The surface this binder covers is a mostly helical patch, edged by loops, on the sporulation initiation factor Spo0A C-terminal domain-containing protein. The binder is a helical miniprotein of 90 residues.

Target sequence: MIVSELSTQVNDLLRPMGITRNLSAYSILCQCLELVCEQEDRLQAVEKDIYTPIADRRRCEPKAIQSAVRRAAKGAWLTNPEYVQQLAGYPLTGAPSAVQFIEMLYNALVRAA

Starting binder: QMAAFRRLLIRAFMEGDVEAALEAAAAAAEEEGSEGHAHHSHHSHHEEGEGEDDPMSEEFMEMMREELELGDEDMEAFLRAIMKRMRRQQ

Here is the predicted structure of the unmutated complex.
């Protein structure tokens, strides 16, 4: 089933970076990826088109969503920098930004499809 | 043990839970100290970089400070707990 397959793909993508299903970051990233999968252009205006809709659904501030994604990106980099570097496909000098992280995760899902 | 401790701290960091991160660091320091006690004072004053032997990079420390909004007092407590754990791992 498509939902089951996507869930497995996301889990396989996030686990090597220490982002497991029991973390709030996992569900937030899933929501980010769902929105981008529905409309890729959301990457052009992440606060308006990604963080705000998620924040509304979760009843928090968009800044809290951005911070959660930023912390997840930094945590992923600290956990497995070689893997994150591989996902980026371009040189990284440090942890990716929140939007870079969402984009590289999305690209990884598209390539696996 | 050092990898596991680091992983625990990174997870608390990703959740944005300052109190959990500080408790984990403090608890880890206490657990490691149950037998060991740092009175073997023959201290390696060999100032080969704390950063080189430090399990936490400067990048990690800066990220913790910024993302968890740690004040100087909380950051010092956090660093003390980590450094104590690192010494017992050697």

All structures and effects on binding here are a model's predictions, plausible perhaps, but never measured. Each candidate is made from the reference, the best design so far, and compared with it. Edits are always in the binder, and target residues are marked as such. The first reference is the starting binder, which has no reliable placement on the target, so its contacts are unknown.

Q: What happens with G16->A, which adds a methyl group in a binder loop?

A: Computed binding stays about the same, and the edit is not kept. The binder still has no settled position, so contacts cannot explain the result.

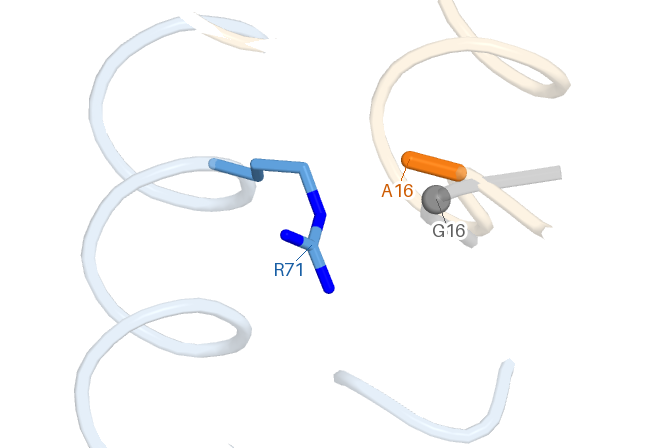
G16->A near target R71, with the old side chain in gray, the new one in orange and target residues in blue. Only one of the repeated predictions is pictured each time, with dashes for its possible hydrogen bonds; the text follows the consensus of the predictions, so the two can differ.

Q: How does F13->Y fare, adding a hydroxyl to an aromatic ring in helix 1?

A: Computed binding is essentially unchanged. The placement remains uncertain, and the starting binder is still the reference.

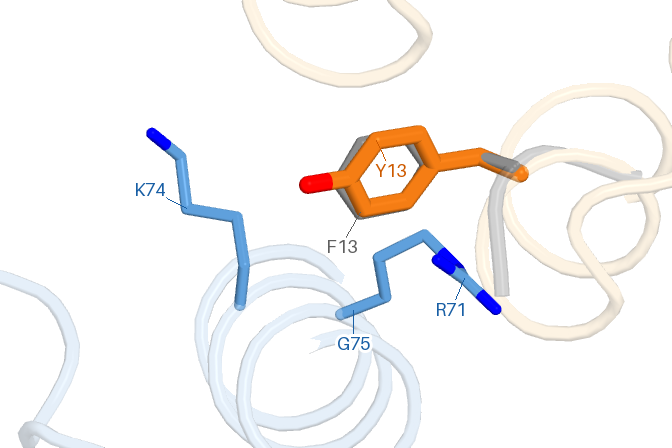
F13->Y with target R71, K74 and G75.

Q: Also in helix 1, M14->W trades a flexible side chain for a bulky double ring. What follows?

A: Computed binding goes down, and M14 stays. The ring may be too large, but without a dependable pose that is only a guess.

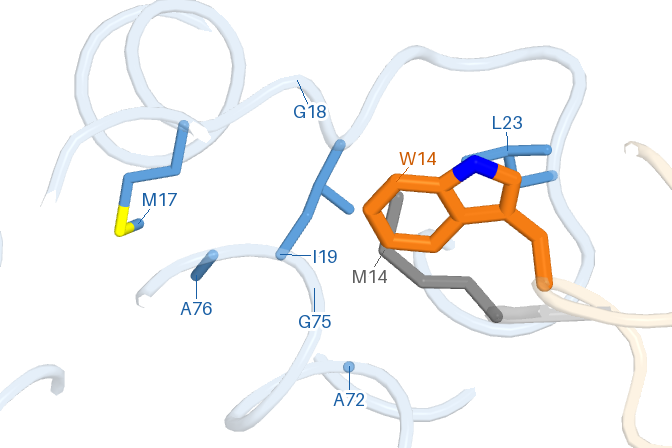
M14->W among target residues including I19, L23, A72 and G75.

Q: What if F13->E replaces the helix 1 ring with a negative charge?

A: Computed binding goes down, so the edit is dropped. Losing the aromatic surface may matter, though there are no trustworthy contacts to confirm it.

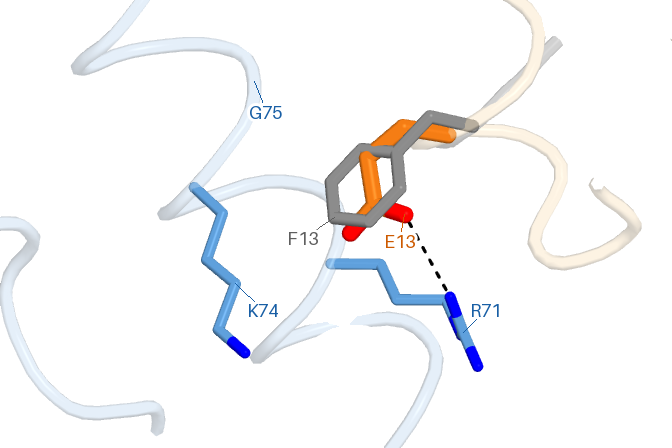
F13->E with target R71, K74 and G75.

Q: A77->D puts a short acidic side chain in place of a methyl group in helix 4. What is the effect?

A: Computed binding goes up sharply, and this candidate becomes the reference. The binder now has a well-defined pose, with D77 lying against target R70 and R71 and forming a salt bridge to R70. A carboxylate suits these neighboring positive charges and probably anchors the helix as alanine cannot.

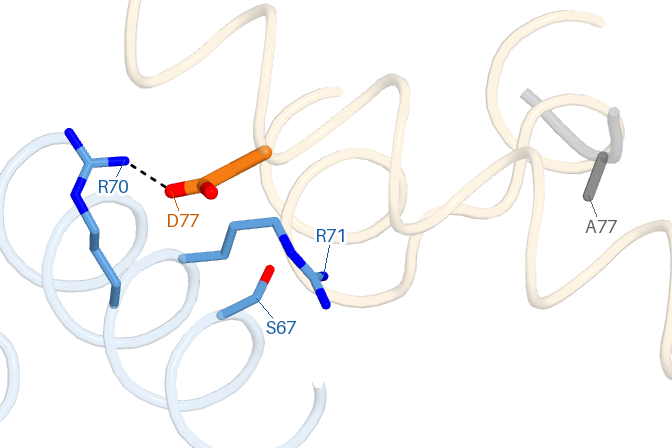
A77->D near target S67, R70 and R71, with the two designs overlaid.

Q: Binder L68 in helix 3 rests on target L78, while D74 in helix 4 forms salt bridges with target R70 and K74. What do L68->F and D74->N do together?

A: Computed binding goes far down, and neither edit is kept. The binder can no longer be placed reliably. Lost charge pairing or crowding by the larger ring could be responsible, and this pair cannot separate them.

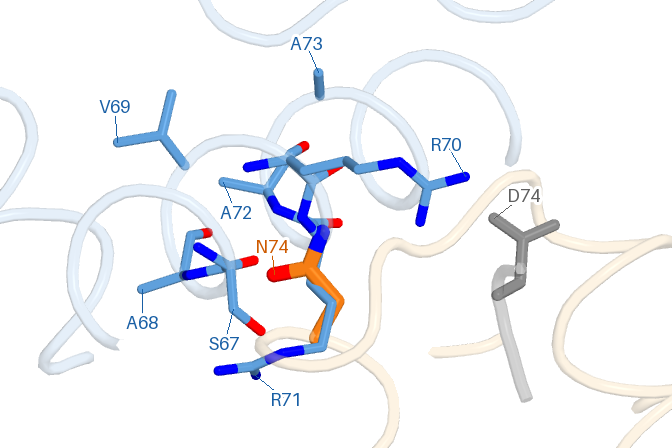
D74->N in an overlay of the two designs, near target residues including S67, R70 and R71.

Q: Binder D77 touches target R71 and pairs with target R70. How does D77->Y compare?

A: Computed binding goes down steeply, so D77 stays. Tyrosine still lies against target R71 but cannot form the salt bridge. Binder E69 gains a backbone hydrogen bond to target K74, while F13 and M14 lose theirs to target R71 and D74 loses its bridge to target K74. Packing alone seems a poor substitute for the charge.

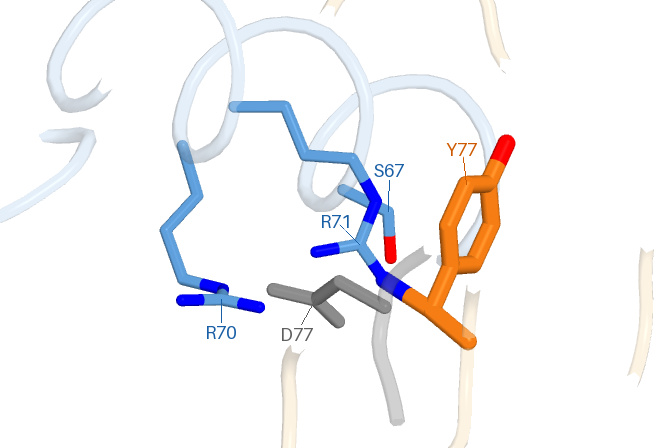
D77->Y with target S67, R70 and R71.

Q: Binder R6 in helix 1 hydrogen-bonds to the backbone of target L78, and D77 bridges to target R70. What comes of R6->K with D77->R?

A: Computed binding goes down by a wide margin, and the reference stands. K6 only grazes target L78, and R77 finds no lasting partner. The binder shifts, bringing F60 onto target L78 but pulling E15 from target S24 and A25. Repulsion between R77 and the target's arginines is a likely cause, although R6->K may contribute.

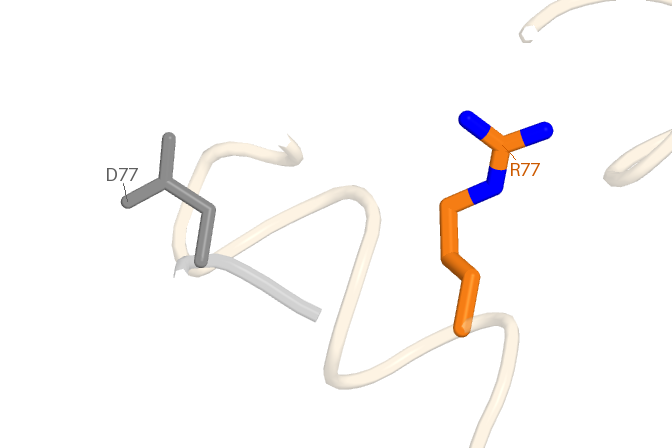
D77->R in an overlay of the two designs, with no target residue near enough to draw.

Q: Binder F13 lies against target R71 and K74, with a backbone hydrogen bond to R71, and D77 contacts target R70 and R71. What about F13->Y plus D77->Y?

A: Computed binding goes down heavily, and the pair is discarded. Y13 keeps the ring's packing and Y77 touches target R71, but the salt bridge at binder position 77 is gone. So are the backbone hydrogen bonds to target R71 and the bridge from D74 to target K74. The resemblance to D77->Y alone suggests that edit is enough to explain the loss.

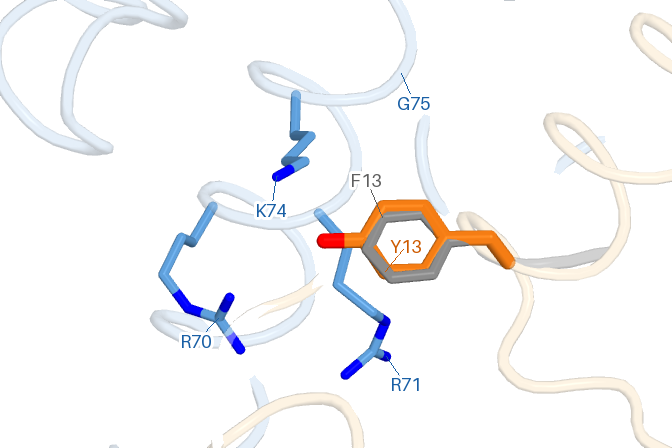
F13->Y with target R70, R71, K74 and G75.

Q: Binder L70, in a loop, brushes target K74 and L78, while D74 pairs with target R70 and K74. How do L70->W and D74->Y fare?

A: Computed binding goes down a long way, and both are dropped. W70 makes no consistent contact, and Y74 rests on target R70 without a charge to pair. Binder E73 and D77 also lose their bridges to that arginine. Disruption of this acidic cluster is a plausible cause, though neither edit is isolated.

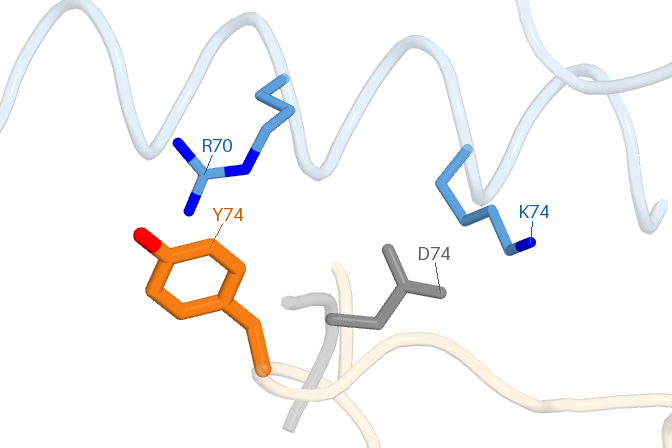
D74->Y with target R70 and K74.

Q: F13->S swaps the ring lying against target R71 and K74 for a small polar group. What results?

A: Computed binding goes down sharply, leaving the reference as it is. Serine hardly reaches target R71, and the binder moves: F60 and M63 meet target L78, while E15 leaves target S24 and A25. A broad ring against the target's long basic side chains probably helps hold the pose.

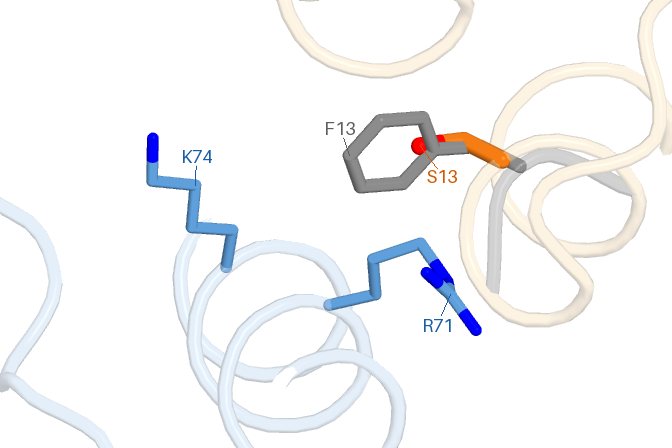
F13->S with target R71 and K74.

Q: Binder M14 nestles among target I19, A72 and G75 and makes a backbone hydrogen bond to target R71. What does M14->N do?

A: Computed binding goes far down, the pose becomes uncertain, and M14 is retained. Asparagine is probably too short and polar for this nonpolar spot. Together with the tryptophan result, this suggests a need for a hydrophobic side chain that is also slim and flexible.

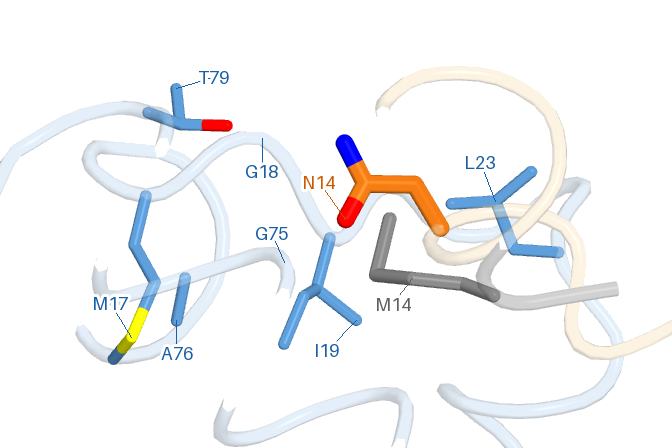
M14->N among target residues including I19, L23 and G75.

Q: Binder R11 in helix 1 leans on target L23. What is the effect of R11->L?

A: Computed binding holds about level, and the edit is not carried forward. Leucine touches target L23 too, suggesting that this contact uses the arginine's hydrocarbon stem more than its charge.

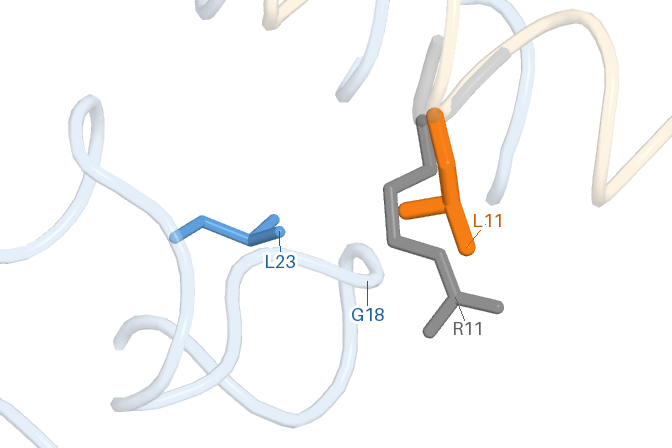
R11->L with target G18 and L23.

Q: Binder I10 in helix 1 sits against target G75 and L78. How does I10->R compare?

A: Computed binding goes down, so I10 stays. Arginine touches target L78 and T79 and hydrogen-bonds to T79, but leaves target G75. Binder R6 also loses its hydrogen bond to target L78, and M14 its contact with target I19. The new polar bond apparently does not repay the disturbed fit.

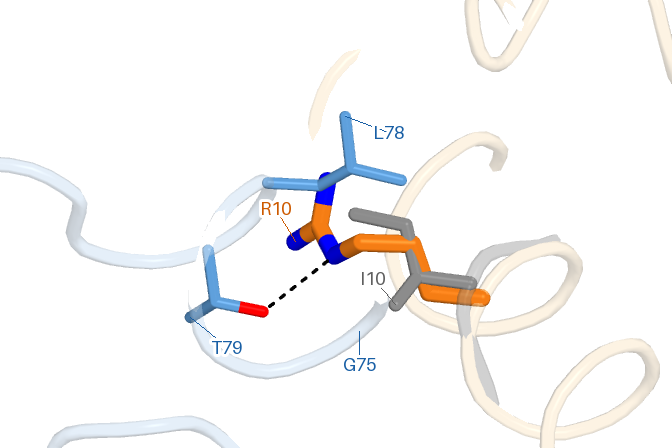
I10->R with target G75, L78 and T79.

Q: D77->T puts a small, neutral polar residue where aspartate meets target R70 and R71. What happens?

A: Computed binding goes down greatly, and the edit is rejected. Threonine holds no stable contact, the binder shifts, and E73 loses its bridge to target R70. With alanine and tyrosine also faring poorly here, the negative charge looks like the important feature.

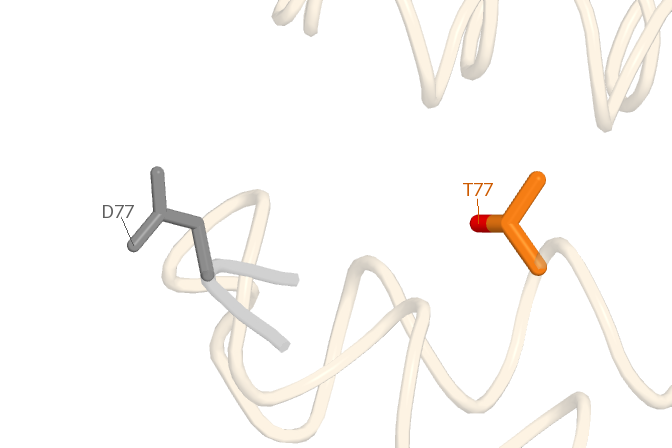
D77->T in an overlay of the two designs, with no target residue near enough to draw.

Q: Binder R6 bonds to the backbone of target L78, and L70 lightly touches target K74 and L78. What follows from R6->I with L70->K?

A: Computed binding goes down steeply, and neither edit survives. No dependable pose remains. Isoleucine cannot make a side-chain hydrogen bond, and lysine may be repelled by target K74, so either or both could be at fault.

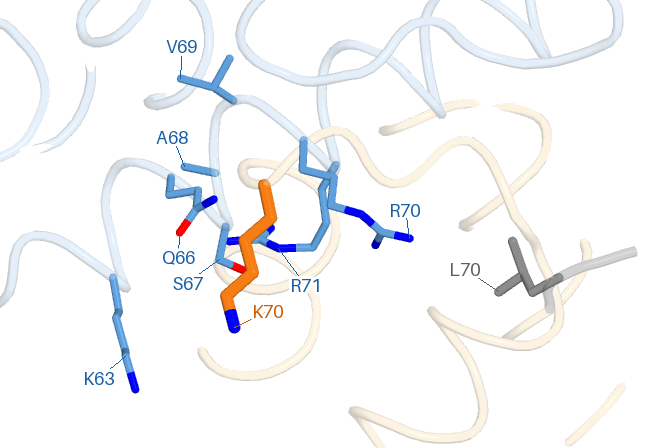
L70->K in an overlay of the two designs, near target residues including S67, R70 and R71.

Q: Binder F13 rests on target R71 and K74, and E69, in a loop, just reaches target K74. What do F13->Y and E69->Q do together?

A: Computed binding goes up, and this candidate becomes the reference. Y13 keeps the ring's packing, though not the backbone hydrogen bond, and Q69 still only skims target K74. Binder D77 gains a hydrogen bond to target S67, while D74 loses its bridge to target R70. These contacts do not clearly explain the gain. F13->Y alone is neutral in the starting binder, but neither edit is tested singly alongside D77, so the credit belongs to the pair.

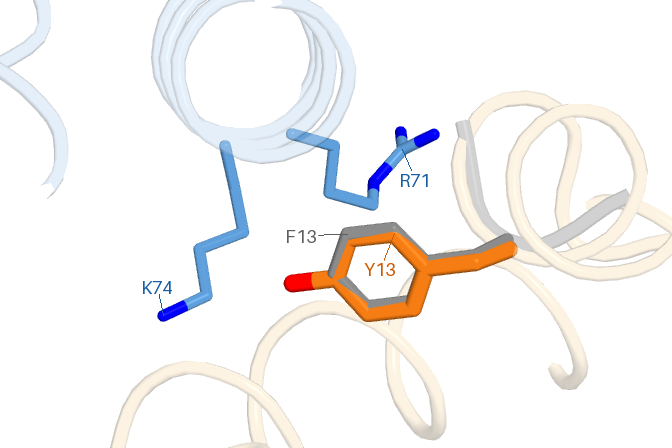
F13->Y with target R71 and K74.

The best design overall carries A77->D, F13->Y and E69->Q. Its computed binding is far above that of the start, and its interface is confidently predicted.

Final binder: QMAAFRRLLIRAYMEGDVEAALEAAAAAAEEEGSEGHAHHSHHSHHEEGEGEDDPMSEEFMEMMREELQLGDEDMEDFLRAIMKRMRRQQ

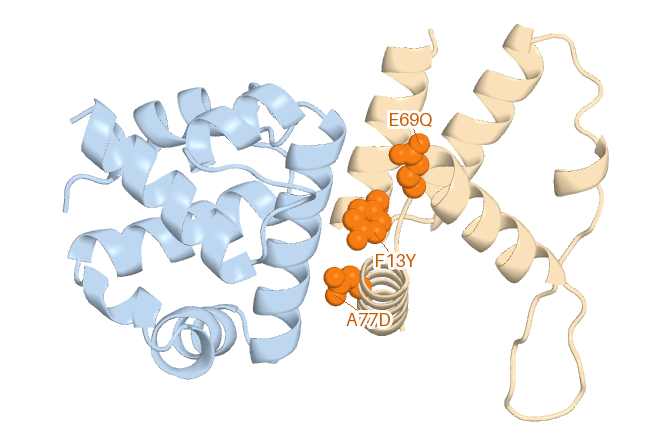
The final complex, with the target in pale blue, the binder in pale orange and the side chains that differ from the start as orange spheres.

Above all, the predictions favor acidic side chains facing the target's basic stretch. Binder D77 is the clearest case, engaging target S67, R70 and R71. Binder D74 pairs with target K74 and also seems worth keeping, although it is only ever changed alongside another edit.

On helix 1, the predictions favor an aromatic ring at position 13 against target R71 and K74, methionine at 14 against target A72 and G75, and a compact hydrophobic residue at 10 against target G75 and L78. Position 11 accepts arginine or leucine, and glutamine at loop position 69 is favored together with Y13. Binder R6 and L68 contact target L78, E15 hydrogen-bonds to target S24 and A25, and K84 pairs with target E61, but their separate contributions are untested.

The changes to avoid, by these predictions, are neutral or positive residues at binder position 77, small or acidic ones at 13, bulky or short polar ones at 14, and a long charged one at 10.